# Reshaping an antibody interface against Spy1258

The target was the UPF0213 protein MGAS10750_Spy1258 from Streptococcus pyogenes serotype M4: MTTKKAYMYVLECVDKTLYTGYTTDLKKRLATHNAGKGAKYTRYRLPVSLLYYEVFDSKEAAMSAEALFKKRKTRSQKLAYIATHQKEKKNH

The starting binder was an antibody Fv: VH: QVQLQQSGAELVRPGTSVKVSCKASGYTFTKYIMQWIKQRPGQGLEWIGVINLYAGFTDYNANFKGKATLTADKSSSIVYMQLSSLTSDDSAVYFCARGERPPQILGGYWGQGTTLTVSS VL: DVVMTQTPLSLPVSLGDQASISCSSSQSVVDENGNNFLHWYLQKPGQSPKLLIYKASNRYSGVPDRFSGSGSGTYFTLKISRVEAEDLGVYFCSQFLDPQATFGGGTKLEIK

Structure prediction before any mutation:
């Protein structure tokens, strides 16, 4: 039985605003957003690009991370968090 | 200069359909969205829906699904709104408005309005 | 749907007066980036609406500095420091954070 990965992800919209979501398939979800079939927030701010993501062992964990990231951080805090954690990913 | 020129006033019978046009000029037509707004006499504004000429989709206020259909002719830079199964409640002034590219908001450029009167 | 409530419905003034119009929303109109997706329009008699203020406090191009917007979240105010004859008409607030844009009922600014 294979464990299905889940992701908390952050998009950068055309107007430089951030959108936080979760998914089990990053590539499919990004394509869905850029086809105008994703969230209503993003469909008016296309194109979007994947700025950041984190991997989780469960959908529940990814949803929790998405909620905390979205609600507990200002834009400035989100960008600072991403900058720090992208460096750690690239350095491994 | 950005201009939105709407078709003229319409007097129609209940139960028929009408097609209102909005011709855009002075900008790159396919880089923006076009929205439609209803204003009944002496009343406020009601958003009908949007056609996204960049991404190629439409979206509607739930109250106008099945009532309004938005289409476009990109070669002539015209957006159309068709209203079906007309009743007296559809009598209003209808505006097209170009949304600002980012962020998407109700635009700074509006057509002059098209008055629709549905009369038996 | 996000319900937008404007007060007052009618605002009689003398030219040169300060005017203040309020708009409240049934839900927050702030996105996760801190932007207030609340906008103000003026519709003069016989004309289409014109954008005055976007994202709560930003004046649109060509709008005089006697117009100012403020507020955040669910409560917003439009102020006119010295009313001129060209400012008369109906003012609308709107939100466009929810994909279905909604409008306040309007405030008629008119001479006493």

The site centred on a target loop carrying K40, Y41, R43, Y44 and R45, which both antibody chains touched. The light chain also reached the strand from T17 to T20 and the helical residues K70 and K78.

All the structures and binding effects here came from computer prediction, not from bench experiments. Numbering runs sequentially along each chain, and each mutant was compared with the parent, meaning the best design up to that point.

## 1. Light-chain position 32

We begin in CDR-L1, with E to F at position 32. The glutamate had packed against target L18, Y19 and K70, hydrogen-bonded to T20 and formed a salt bridge with K78. Predicted binding was weaker, and the mutant could not be placed reliably. A phenyl ring offers neither charge nor hydrogen bonds, which probably explains the loss.

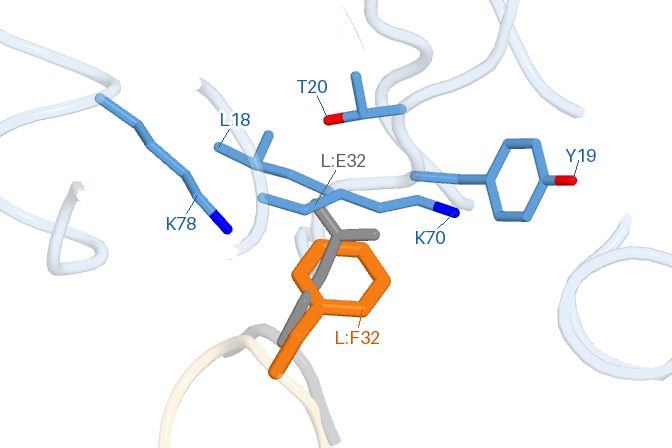
Light-chain E to F at position 32 near target L18, Y19, T20, K70 and K78, with the old side chain gray, the new one orange and the target blue. Throughout, dashed lines are the polar contacts of just the one model drawn; the text counts only contacts that most of the models share.

## 2. Heavy-chain position 54

In CDR-H2, the swap was Y to H at position 54, where tyrosine had rested on target L46 and P47. This was predicted to weaken binding. No dependable pose emerged; perhaps the smaller, more polar ring covered that nonpolar patch less well.

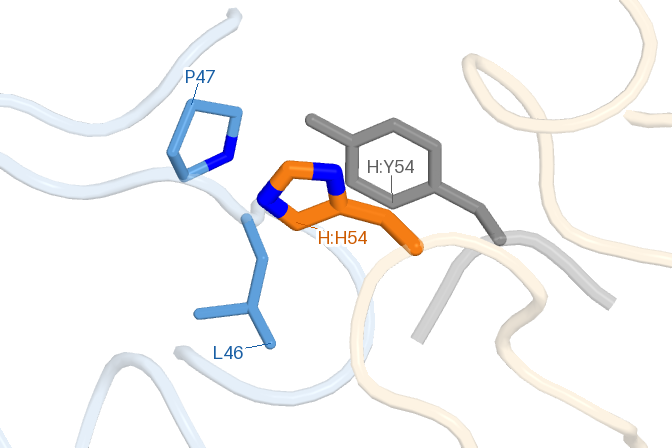
Heavy-chain Y to H at position 54, beside target L46 and P47.

## 3. Heavy-chain position 54 and light-chain position 33

This mutant paired heavy-chain Y to E at position 54, over target L46 and P47, with light-chain N to G at position 33. The asparagine had packed on target T17 and L18 and hydrogen-bonded to Y41 and the L18 backbone. Predicted binding came out weaker, and the pose was uncertain. Either the charge beside a nonpolar patch or the missing amide could have been responsible.

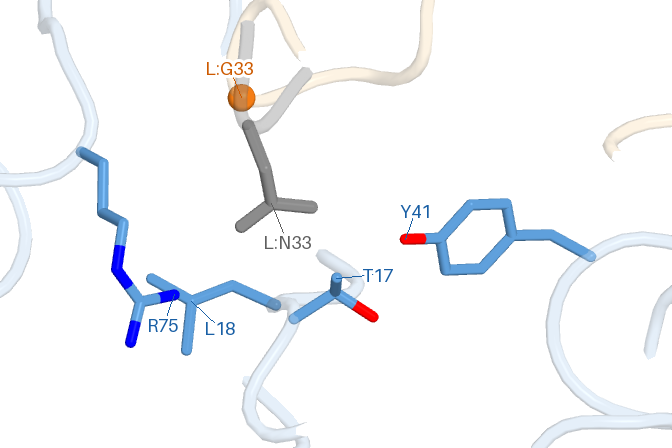
Light-chain N to G at position 33, with target T17, L18, Y41 and R75.

## 4. Light-chain position 33

Next came light-chain N to D at position 33, again replacing the link between target L18 and Y41. The swap was predicted to weaken binding and left no trustworthy pose. Aspartate keeps asparagine's shape but cannot donate a side-chain hydrogen bond, so the neutral amide likely mattered.

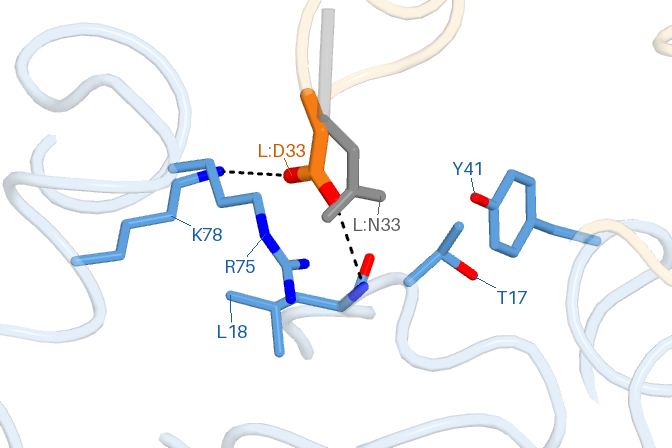
Light-chain N to D at position 33, among target T17, L18, Y41, R75 and K78.

## 5. Light-chain position 99

In CDR-L3, we had P to G at position 99. The proline had leaned on target K40 and Y44. Predicted binding was far stronger, and this mutant became the parent.

The glycine backbone hydrogen-bonded to target Y44. Nearby, the light-chain L97 backbone gained a hydrogen bond to R45, and light-chain D98 settled against K40 and Y41. Removing proline's ring frees a backbone NH and loosens the loop, which plausibly let it mould to the target.

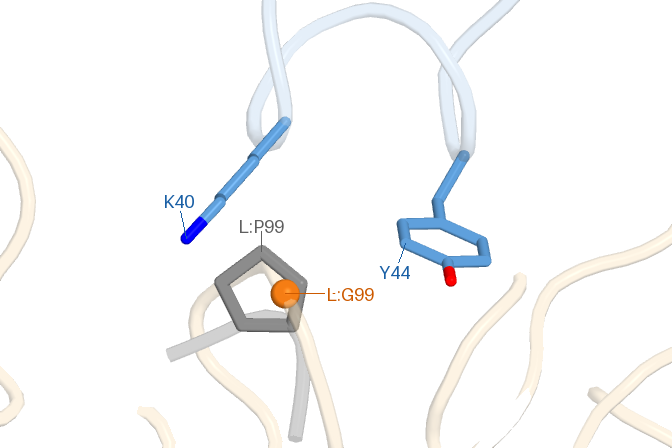
Light-chain P to G at position 99, next to target K40 and Y44.

## 6. Light-chain position 33

Here the light-chain swap was N to R at position 33. In the new parent, the asparagine kept its earlier contacts and also touched target R75. Predicted binding was far weaker, with no credible pose. A long, positive side chain probably fitted poorly in a tight spot beside another arginine.

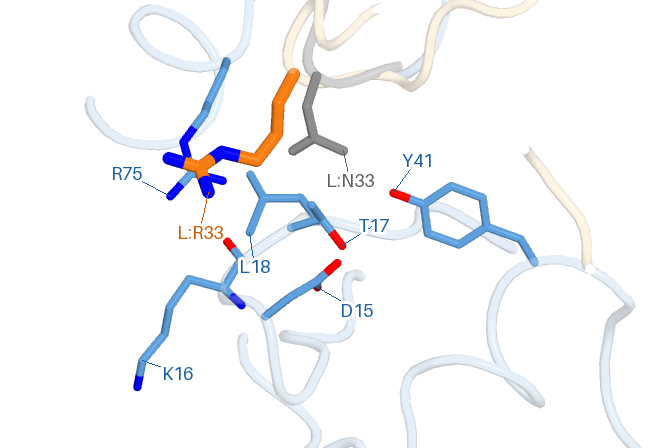
Light-chain N to R at position 33, laid onto the parent's pose near target T17, L18, Y41 and R75.

## 7. Light-chain position 98

Back in CDR-L3, the swap was D to E at position 98, where aspartate had packed on target K40 and Y41. It was predicted to strengthen binding and was carried forward. The glutamate lay against K40, while heavy-chain D59 gained packing on Y44. A longer acid may have sat more comfortably beside the lysine, although no salt bridge appeared.

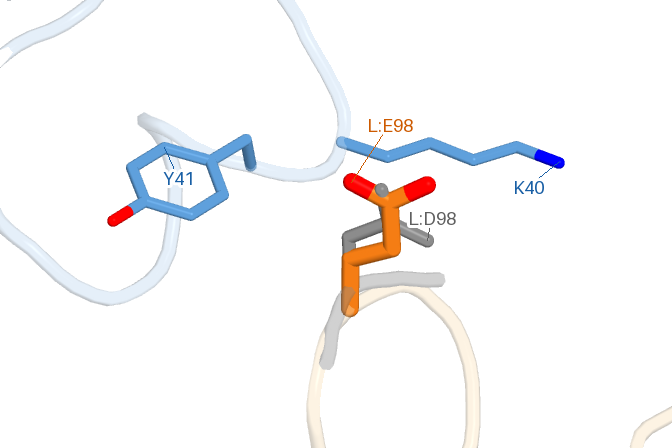
Light-chain D to E at position 98, with target K40 and Y41.

## 8. Light-chain position 37

This mutant carried light-chain F to Y at position 37, whose ring had packed on target R45. Binding was predicted to be weaker. The tyrosine hydrogen-bonded to R45, and heavy-chain Y54 gained a bond to the Y44 backbone. However, heavy-chain Y54 lost its packing on P47, as did heavy-chain D59 on Y44. The new hydrogen bonds apparently did not repay the lost packing.

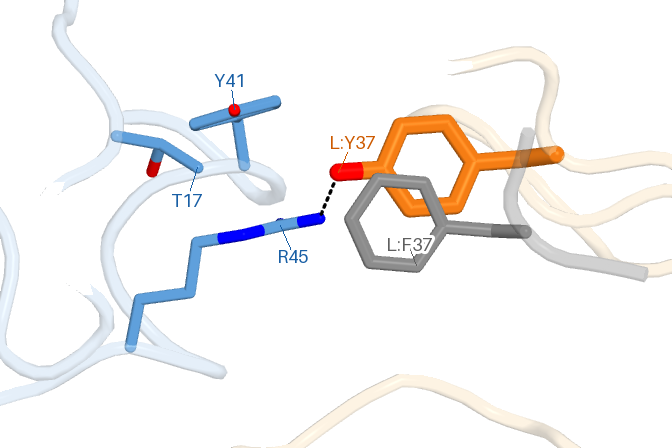
Light-chain F to Y at position 37, near target T17, Y41 and R45.

## 9. Light-chain positions 31 and 99

Two light-chain swaps came together: D to Y at position 31 and G to V at position 99. The aspartate had packed on and hydrogen-bonded to target Y41, while the glycine only grazed K40 and Y44. Predicted binding was much weaker, and the pose was unresolved. Both swaps added bulk, so crowding at either place was possible.

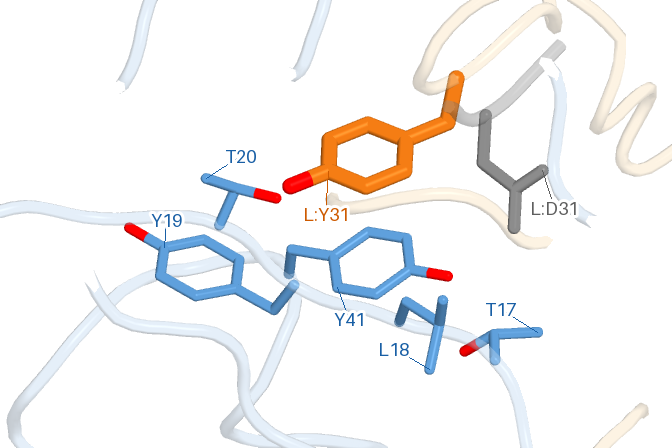
Light-chain D to Y at position 31, with target T17, L18, Y19, T20 and Y41.

## 10. Heavy-chain positions 54 and 55

In CDR-H2, Y to R at position 54 accompanied A to L at position 55. The tyrosine had covered target L46 and P47; the alanine had just brushed A35 and L46. The pair was predicted to strengthen binding, giving a new parent.

The leucine packed on target A35, while the arginine hardly reached L46. Heavy-chain P103 and Q104 gained packing on Y44 as heavy-chain I105 lost it. A ring at position 54 was thus dispensable in this setting. The leucine may have compensated, but neither swap was tried alone.

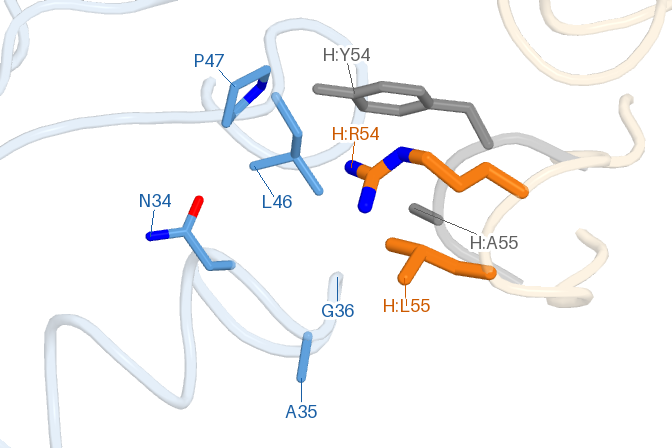
Heavy-chain Y to R at position 54 and A to L at position 55, by target N34, A35, G36, L46 and P47.

## 11. Heavy-chain position 57

Staying in CDR-H2, we had F to L at position 57. The phenylalanine had lain across target G36, R43 and Y44. Predicted binding became far weaker, and no reliable pose was found. Leucine is also hydrophobic, so the flat aromatic face was probably what suited this surface.

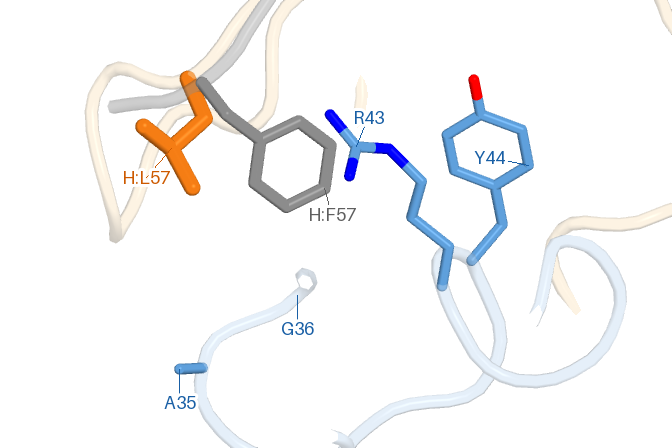
Heavy-chain F to L at position 57, laid onto the parent's pose with target A35, G36, R43 and Y44.

## 12. Light-chain position 31

The light-chain swap D to T at position 31 replaced the aspartate that hydrogen-bonded to target Y41. It was predicted to weaken binding greatly, leaving the placement uncertain. Threonine, like the earlier tyrosine, offers a hydroxyl in place of a carboxylate, suggesting that the acid was the better partner for Y41.

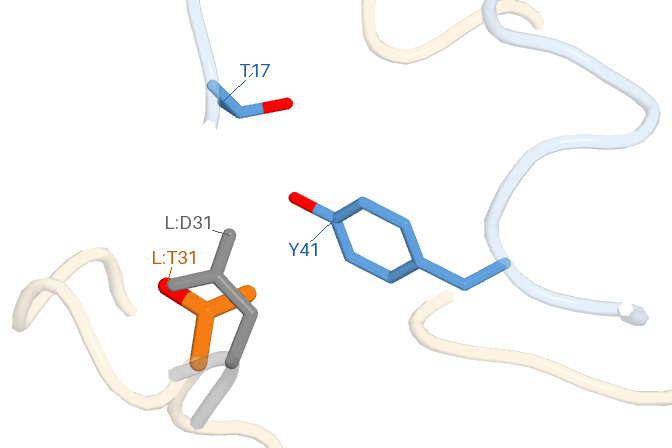
Light-chain D to T at position 31, laid onto the parent's pose beside target T17 and Y41.

## 13. Light-chain position 37

Then came light-chain F to R at position 37, the ring that rested on target R45. Predicted binding was far weaker, without a convincing pose. The swap removed a nonpolar face and likely brought two positive charges together.

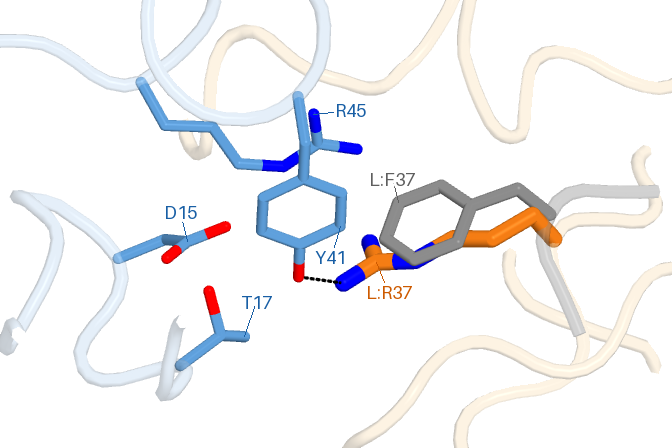
Light-chain F to R at position 37, near target D15, T17, Y41 and R45.

## 14. Heavy-chain position 104 and light-chain position 98

This mutant combined heavy-chain Q to M at position 104 with light-chain E to P at position 98. The glutamine had packed on target Y44 and R45, the glutamate on K40 and Y41. Together they were predicted to weaken binding sharply, and no firm pose emerged. Proline may have stiffened CDR-L3, but the methionine's share could not be separated.

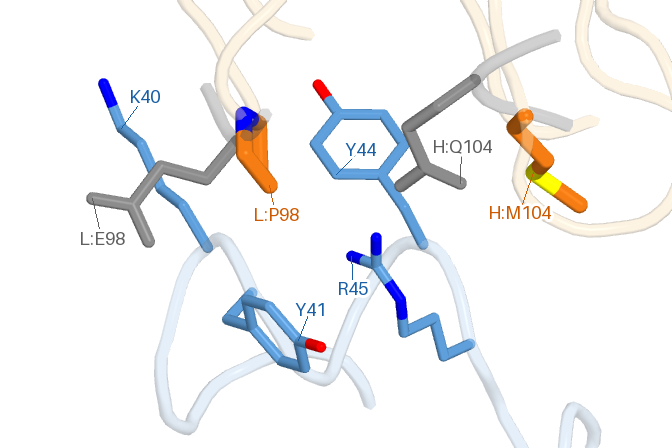
Heavy-chain Q to M at position 104 and light-chain E to P at position 98, around target K40, Y41, Y44 and R45.

## 15. Heavy-chain position 102 and light-chain position 37

Here heavy-chain P to E at position 102 joined light-chain F to D at position 37. The proline had touched target D15, and the phenylalanine R45. Predicted binding was much weaker.

The glutamate still met D15, acid against acid, while the aspartate found no lasting partner. Heavy-chain I33 gained packing on Y44, but heavy-chain D59 and P103 lost packing on R43 and Y44, respectively, and light-chain N33 lost a hydrogen bond to R75. Repulsion, the missing ring or both could account for this.

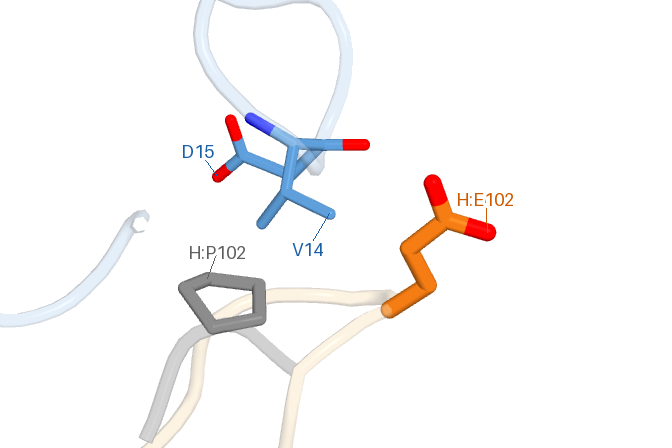
Heavy-chain P to E at position 102 near target V14 and D15, with the parent laid onto the mutant's pose.

## 16. Heavy-chain position 55

The heavy-chain swap L to D at position 55 replaced the leucine on target A35. Predicted binding was weaker. The aspartate made no persistent contact, and packing was lost between heavy-chain F57 and G36, heavy-chain D59 and R43, and light-chain F37 and R45. The leucine's nonpolar contact probably helped to seat those residues.

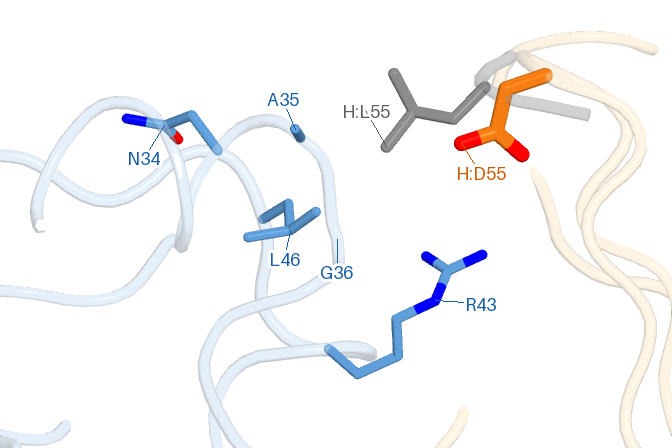
Heavy-chain L to D at position 55, with target N34, A35, G36, R43 and L46.

## What the predictions favored

The best design was mutant 10, carrying light-chain G99 and E98 and heavy-chain R54 and L55. Its predicted binding was far stronger than that of the starting antibody, and its interface was modelled with confidence.

Its sequence was: VH: QVQLQQSGAELVRPGTSVKVSCKASGYTFTKYIMQWIKQRPGQGLEWIGVINLRLGFTDYNANFKGKATLTADKSSSIVYMQLSSLTSDDSAVYFCARGERPPQILGGYWGQGTTLTVSS VL: DVVMTQTPLSLPVSLGDQASISCSSSQSVVDENGNNFLHWYLQKPGQSPKLLIYKASNRYSGVPDRFSGSGSGTYFTLKISRVEAEDLGVYFCSQFLEGQATFGGGTKLEIK

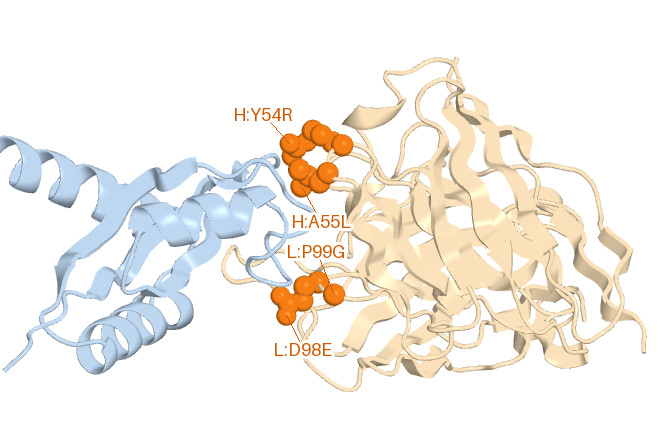
The final complex, with the target pale blue, the binder pale orange and the side chains changed from the start as orange spheres.

The predictions favored gripping the target's K40 to R45 loop with both chains. On the light chain, that meant glycine at 99 with its backbone bonded to Y44, glutamate at 98 beside K40, and phenylalanine at 37 on R45. On the heavy chain, it meant an aromatic face at 57 and a hydrophobic side chain at 55 against A35. Heavy-chain D59, salt-bridged to R43, and the CDR-H3 contacts with Y44 completed the grip, though their roles were never isolated.

In CDR-L1, the predictions favored precise polar partners: aspartate at 31 for Y41, glutamate at 32 for T20 and K78, and asparagine at 33 for L18 and Y41. They argued against replacing those three, against proline at light-chain 99, and against adding a hydroxyl or charge at light-chain 37. Although the site was rich in positive residues, adding an acid was no shortcut: the favored side chains matched the shape and hydrogen bonding of their immediate neighbours.